The problem at this site is how to cover a greasy stretch of helix while satisfying the charged side chains and exposed loop backbone around it. The target was Mini-ribonuclease 3 from Thermotoga, and the binder a helical minibinder of 77 residues. All structures and binding effects here were computed, and none was measured.

Target sequence: MEKLFRFEAEPEKLPPAVLAYLGDAVLELIFRSRFTGDYRMSVIHERVKEHTSKHGQAWMLENIWNLLDEREQEIVKRAMNSKAAKRHGNDPTYRKSTGFEALIGYLFLKREFDRIEELLRVVMDLESLRKKNPGGSAQE

Starting binder: SGELRRVLRDYAERGPSEPEDLLDAVLSTAEVREMLAEVEAAGVELTEDEKRRFGKFVIAFAIDYVREAQAERERRQ

Modelled complex:
């Protein structure tokens, strides 16, 4: 058991692909739980897919970027600049989605579950406002 | 695959029960067990207290939305 504490002691040093893998698992569960109020499984699957897609995650990162502290921004930048993130022709949307997943994986390893909740609630509130004002900018 | 959905909906429809009973039910779902097993297989070691803190986060993030969705459906019916 003691040997594994070293693995988690410096999560910022883990490969971004590992952080993104963990973040993907966390986000899948969280969005499944968020949309479970719909009665049809097909609707739940569609909502979860929207929020775990590269476009959905890139949008979420863009809208929380200024809420991130320096530590969190560095995790995202390192992930966006990784070989794994650039694999798809340096697509900026794919790089941002990898960065968002890596951020969530990092916060999970740090056991900062309240911080994950805080960031995701901001995104959900902004999504609700966007649906009510579809022509507006992402201005609060 | 539908266990988490059923647990959260039952709680939202029937009102409050013992908070620890809901947490235990959520942590026992296949969805939560599978995610935690995947995390542990990747080398992350979670204590029982940390798993319970995560389960509380899952409930907190979901339950208000589940209740809101159900109330909206009842108003439309």

Mutations are always in the binder, and each mutant was built on, and compared with, the best design so far.

The verdict on L8->N with E45->I was reduced predicted binding. L8, in helix 1, had rested against target S33 and T36, whereas asparagine only hydrogen-bonded to the S33 backbone. Loop residue 45 kept its backbone hydrogen bonds to target E8 and R111. Lost hydrophobic contact at position 8 may have been the cost, but neither mutation was isolated.

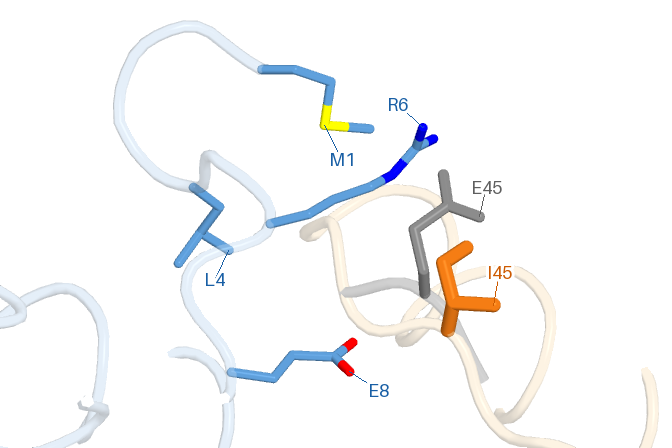
E45->I near target L4, R6 and E8, with the old side chain gray, the new one orange and target residues blue. Only one of the repeated predictions is pictured each time, with dashes for its possible hydrogen bonds; the description keeps to bonds found in a majority of the models.

When F57->W and R73->L went in, the prediction was much looser binding, with no reliable placement of the binder. In helix 4, F57 had sat among target I30, F113, I116 and E117, and R73 against target Y39. The larger indole may not have fitted where the phenyl ring did.

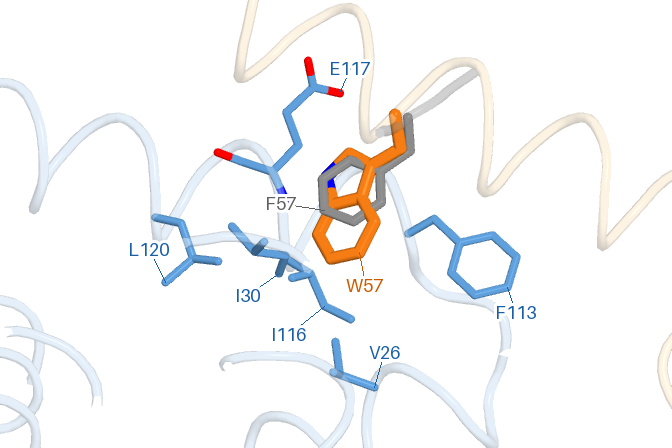
F57->W among target I30, F113, I116 and E117.

L8->Y with F61->Y was predicted to strongly disfavor complex formation, and the pose became uncertain. F61, in helix 4, had contacted target I30, R34, L120 and R121. A hydroxyl buried there would need a partner, though the extra bulk at position 8 could also have been responsible.

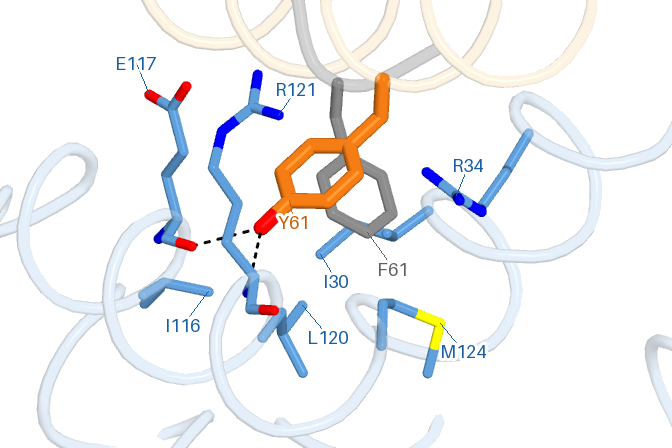
F61->Y beside target I30, R34, L120 and R121.

L4->F plus E38->R likely made a far poorer binder than the best design so far. F4 added target L29 to its S33 contact. In helix 3, R38 swapped glutamate's hydrogen bond to target Y21 for one to that residue's backbone and formed a salt bridge with target D24. Those apparent gains came with the loss of backbone hydrogen bonds to target R111 and R121, perhaps because the binder shifted.

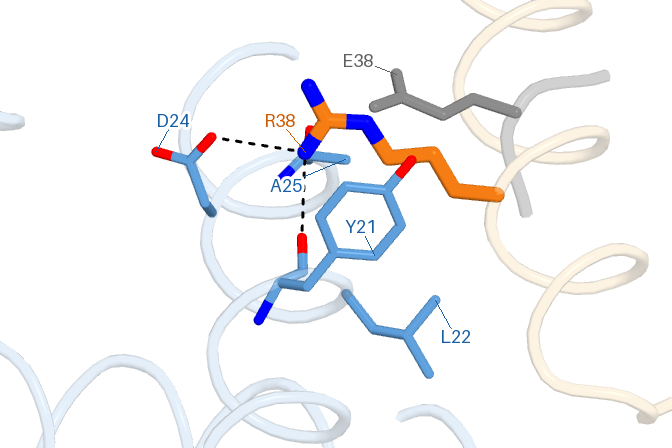
E38->R near target Y21, D24 and A25.

For V32->Y with E50->N, the computed verdict was sharply reduced binding, without a trustworthy pose. V32, in helix 3, had touched target L29, and E50, in helix 4, had formed a salt bridge with target R111. Neutral asparagine cannot form that bridge, and tyrosine may have crowded the valine's spot.

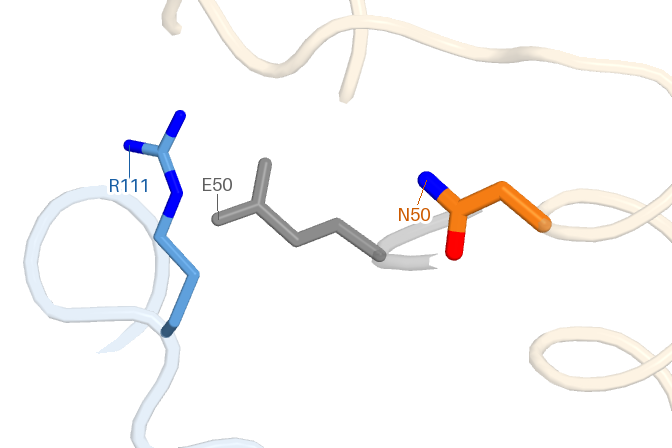
E50->N beside target R111, with the mutant overlaid on the earlier pose.

Introducing M35->R and F54->R gave far looser predicted binding and no convincing complex. M35 in helix 3 and F54 in helix 4 had both covered target L29 and F108. Putting two charges against that nonpolar surface probably meant shedding water with little in return.

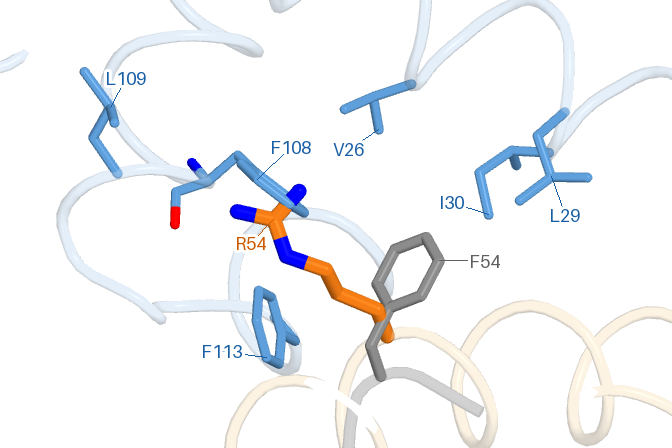
F54->R near target L29, F108 and F113, with the mutant overlaid on the earlier pose.

T47->S with V66->W likely favored complex formation. Loop position 47 had no consistent target contact either way. In helix 4, V66 had touched only target G37, while tryptophan also reached T36 and hydrogen-bonded to the S33 and R34 backbone. That offered a plausible, unproven explanation, and both mutations were carried forward.

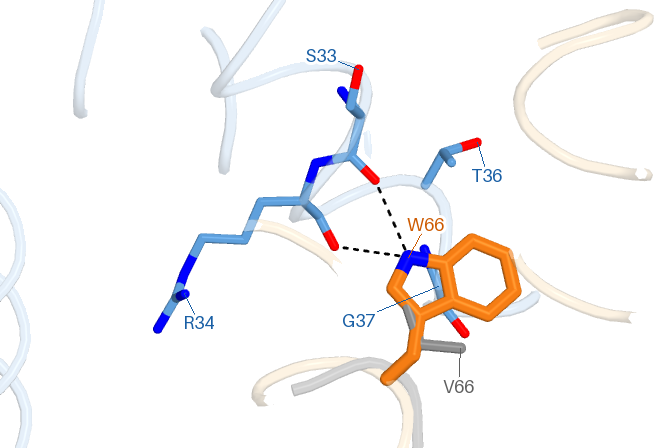
V66->W beside target S33, R34, T36 and G37.

With L4->Q and V39->R, the binder was predicted to be far poorer, and its position was unresolved. L4 had lain against target S33, and V39, in helix 3, against target F108. Both nonpolar contacts were handed to polar side chains, and arginine seemed especially ill-suited to replacing a compact valine.

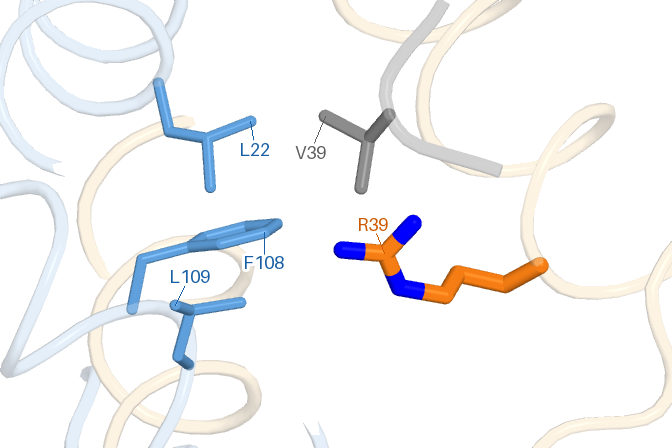
V39->R near target L22, F108 and L109, with the mutant overlaid on the earlier pose.

The verdict on F54->L with F57->L was greatly reduced predicted binding. Position 54 kept target F108 but lost L29 and F113, while position 57 kept target I30 and E117 but lost F113 and I116. Leucine is hydrophobic too, so this patch apparently needed the reach and broad face of at least one of the rings.

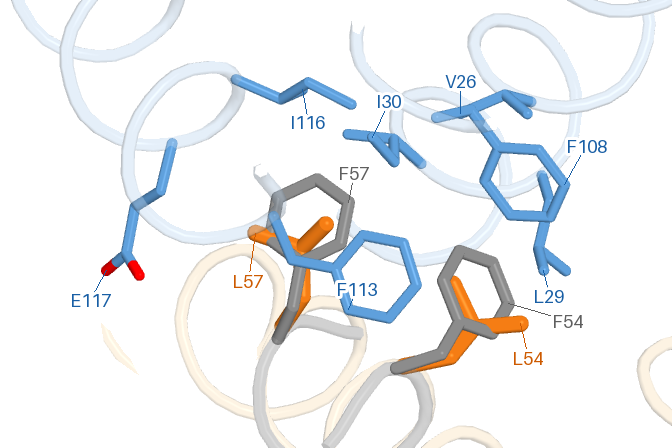
F54->L and F57->L against target L29, I30, F108, F113 and I116.

Once L4->T and E50->Q were introduced, modelled binding was much looser and no dependable pose emerged. Glutamine kept glutamate's length but lacked the charge that paired with target R111. This echoed the asparagine mutant, although shortening L4 beside target S33 could have contributed.

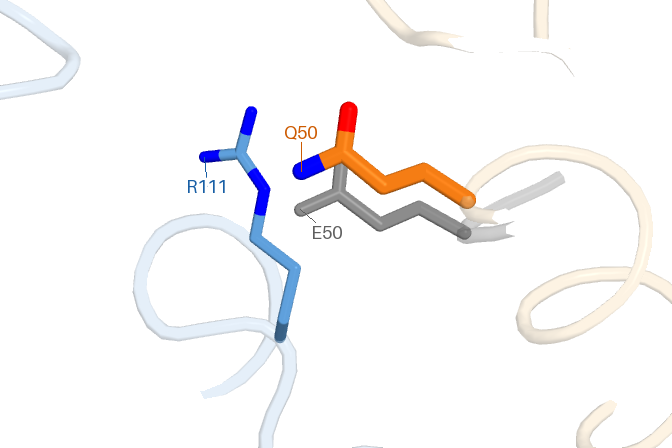
E50->Q beside target R111, with the mutant overlaid on the earlier pose.

F61->Y with A62->D likely disfavored complex formation heavily, leaving the docking uncertain. F61 had by then been contacting target I30, F31, R34, L120 and M124, with A62 against target S33. An added hydroxyl and a carboxylate may both have been hard to bury there.

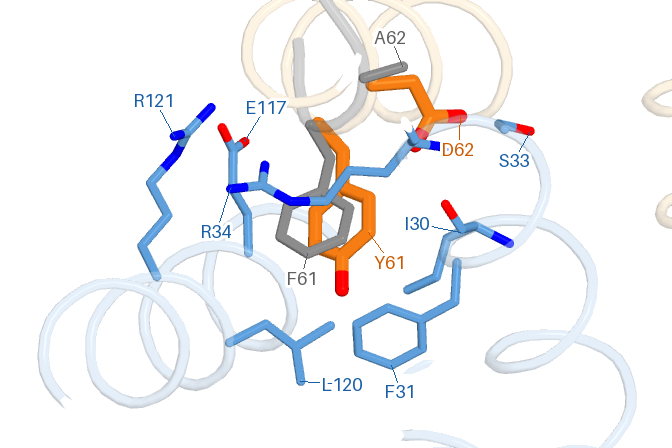
F61->Y and A62->D near target I30, S33, R34 and L120, with the mutant overlaid on the earlier pose.

E34->A plus W66->V probably made a poorer binder than the best design so far. Position 34, in helix 3, had no lasting target contact before or after. Valine gave up tryptophan's hydrogen bonds and its contacts with target T36 and G37, which may have mattered, though an indirect effect of the alanine could not be excluded.

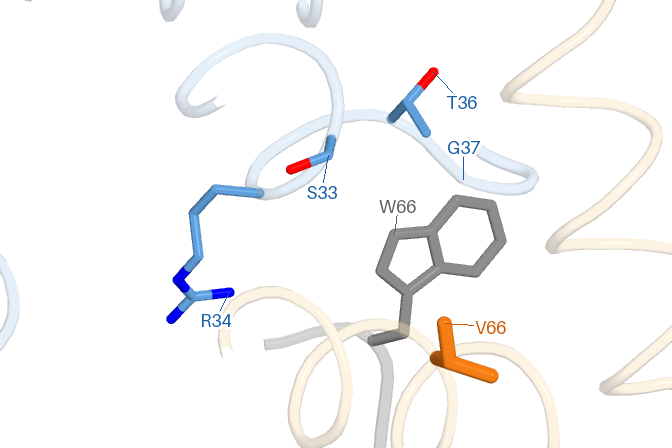
W66->V beside target S33, R34, T36 and G37.

The computed verdict on E45->N with L46->M was essentially unchanged binding, so neither was kept. Asparagine removed a like charge near target E8 and preserved the backbone hydrogen bond to target R111. Its loop neighbor traded contact with target R111 for F108. The loop seemed tolerant, as might be expected where the main chain supplies the hydrogen bond.

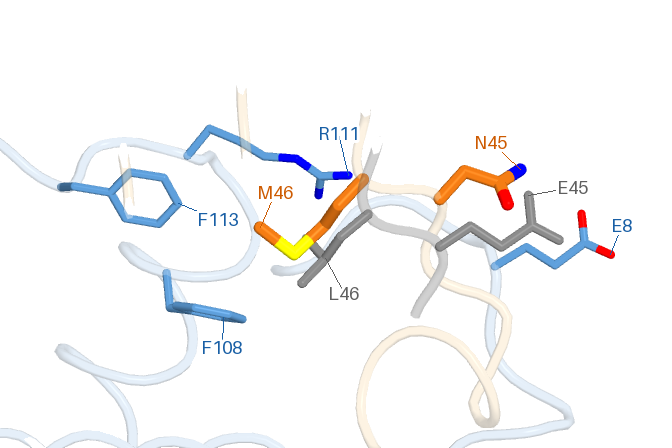
E45->N and L46->M near target E8, F108 and R111.

Introducing E50->D and D64->E left predicted binding about steady, and these were not kept either. Aspartate retained the salt bridge to target R111, suggesting that charge mattered more than length. In helix 4, E64 kept the bridge to target R121 and added one to target R34, without evident net benefit.

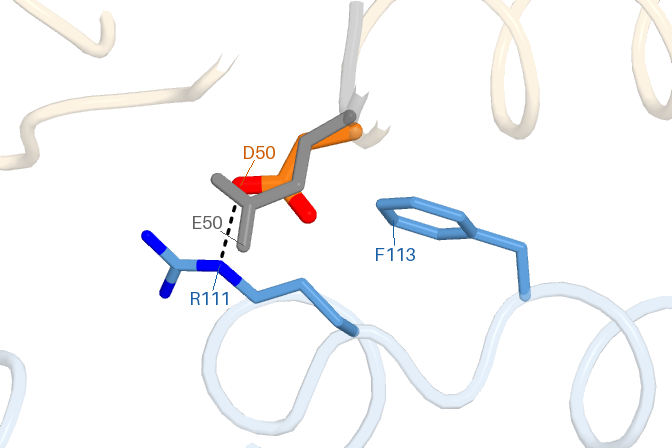
E50->D beside target R111 and F113.

E38->D with Y65->F was expected to strongly disfavor complex formation. The shorter D38 lost its hydrogen bond to target Y21 and only grazed it. In helix 4, Y65 had contacted target R34, F35 and D38 and hydrogen-bonded to the last, whereas phenylalanine kept only R34. Either lost hydrogen bond could have contributed.

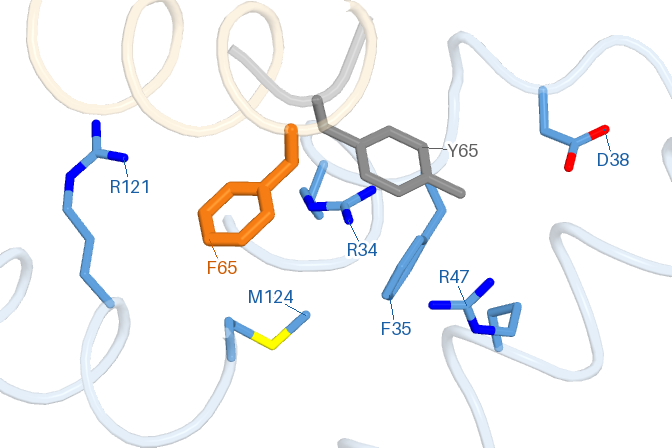
Y65->F near target R34, F35 and D38.

M35->A plus E45->I likely gave a much poorer binder. Methionine had spanned target V26, L29 and F108, but alanine reached only L29, and binder E38 also lost hold of target Y21. I45 kept the backbone hydrogen bond to target R111. An underfilled hydrophobic patch was the simplest reading, though isoleucine had now appeared in two weaker mutants.

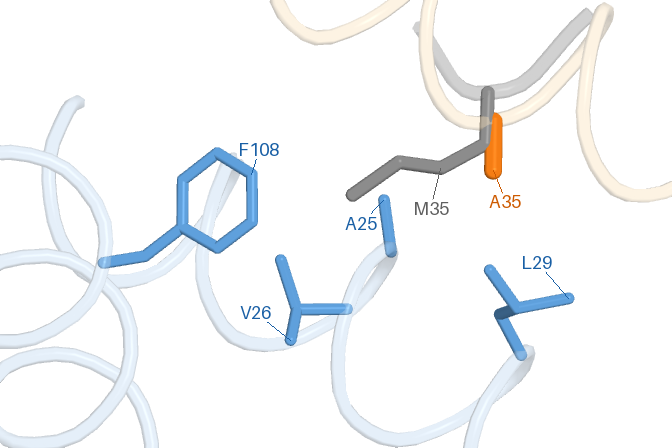
M35->A facing target V26, L29 and F108.

The verdict on I59->V with W66->V was greatly improved predicted binding, and both were carried forward. Position 59, in helix 4, made no regular target contact, and V66 touched only target G37. Helix 1 gained contacts with target T36, G37 and M41 while losing one with S33, and M35 lost target V26 and F108. The contacts did not explain the gain, particularly as the same reversion had fared worse alongside E34->A. Trimming residue 59 may have let the helices settle differently.

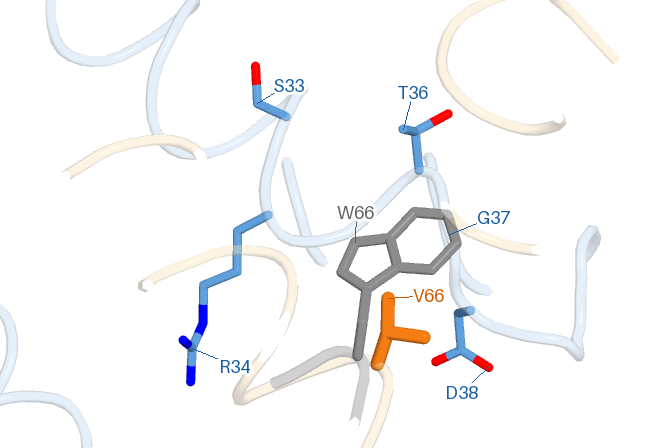
W66->V beside target S33, R34, T36, G37 and D38.

When F61->Y and V66->L went in, modelled binding was far looser. Y61 kept target I30 and picked up E117, but lost F31, R34, L120, R121 and M124. L66 left target G37 and only brushed T36. Every mutant containing Y61 had fared far worse in the predictions, which cast suspicion on the hydroxyl, although it was never tested alone.

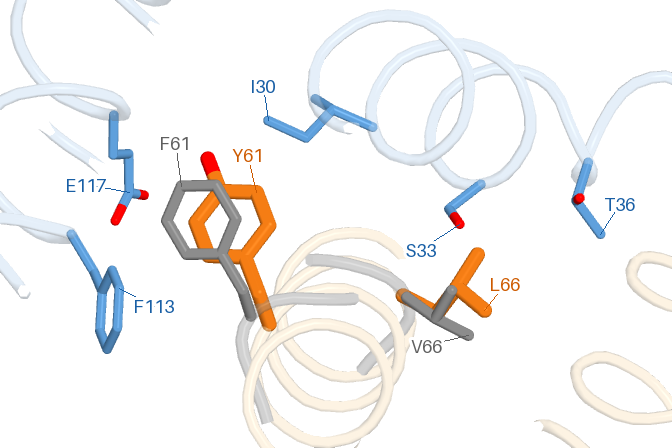
F61->Y and V66->L near target I30, T36 and E117, with the previous binder overlaid on the new pose.

The overall best was the mutant from I59->V with W66->V. It had a confidently modelled interface and far better predicted binding than the start, yet differed from it only by T47->S and I59->V, neither in steady contact with the target.

Final binder: SGELRRVLRDYAERGPSEPEDLLDAVLSTAEVREMLAEVEAAGVELSEDEKRRFGKFVVAFAIDYVREAQAERERRQ

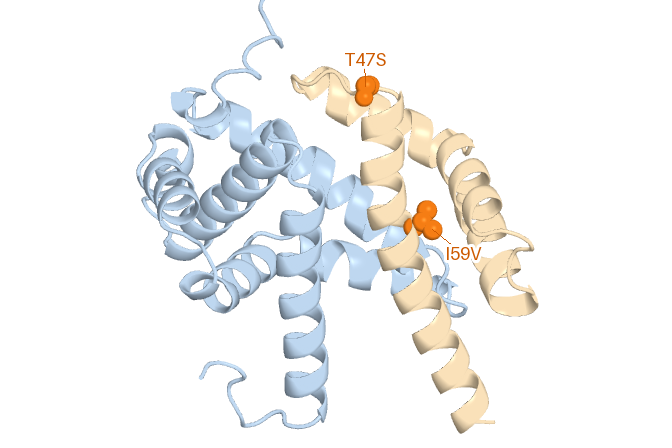
The final complex, with the target pale blue, the binder pale orange and side chains changed from the start as orange spheres.

What the predictions favored, bearing in mind that mutations always came in pairs, was a hydrophobic center. Binder F54, F57 and F61 covered target L29, I30, F108, F113, I116 and L120, with M35 and V39 alongside and L4 and L8 at the target's S33 to G37 stretch. Around that center they favored an acid at binder position 50 for target R111, Y65 hydrogen-bonding to target D38, and an acid at 64 for target R121. Binder loop residue 45 held target R111 through its backbone, and valine sufficed at 66 in the company of V59.

They argued against adding charges or hydroxyls to the center, resizing its phenylalanines, truncating M35 or neutralizing position 50. Extra salt bridges brought no evident gain, while small changes away from the interface looked worth exploring.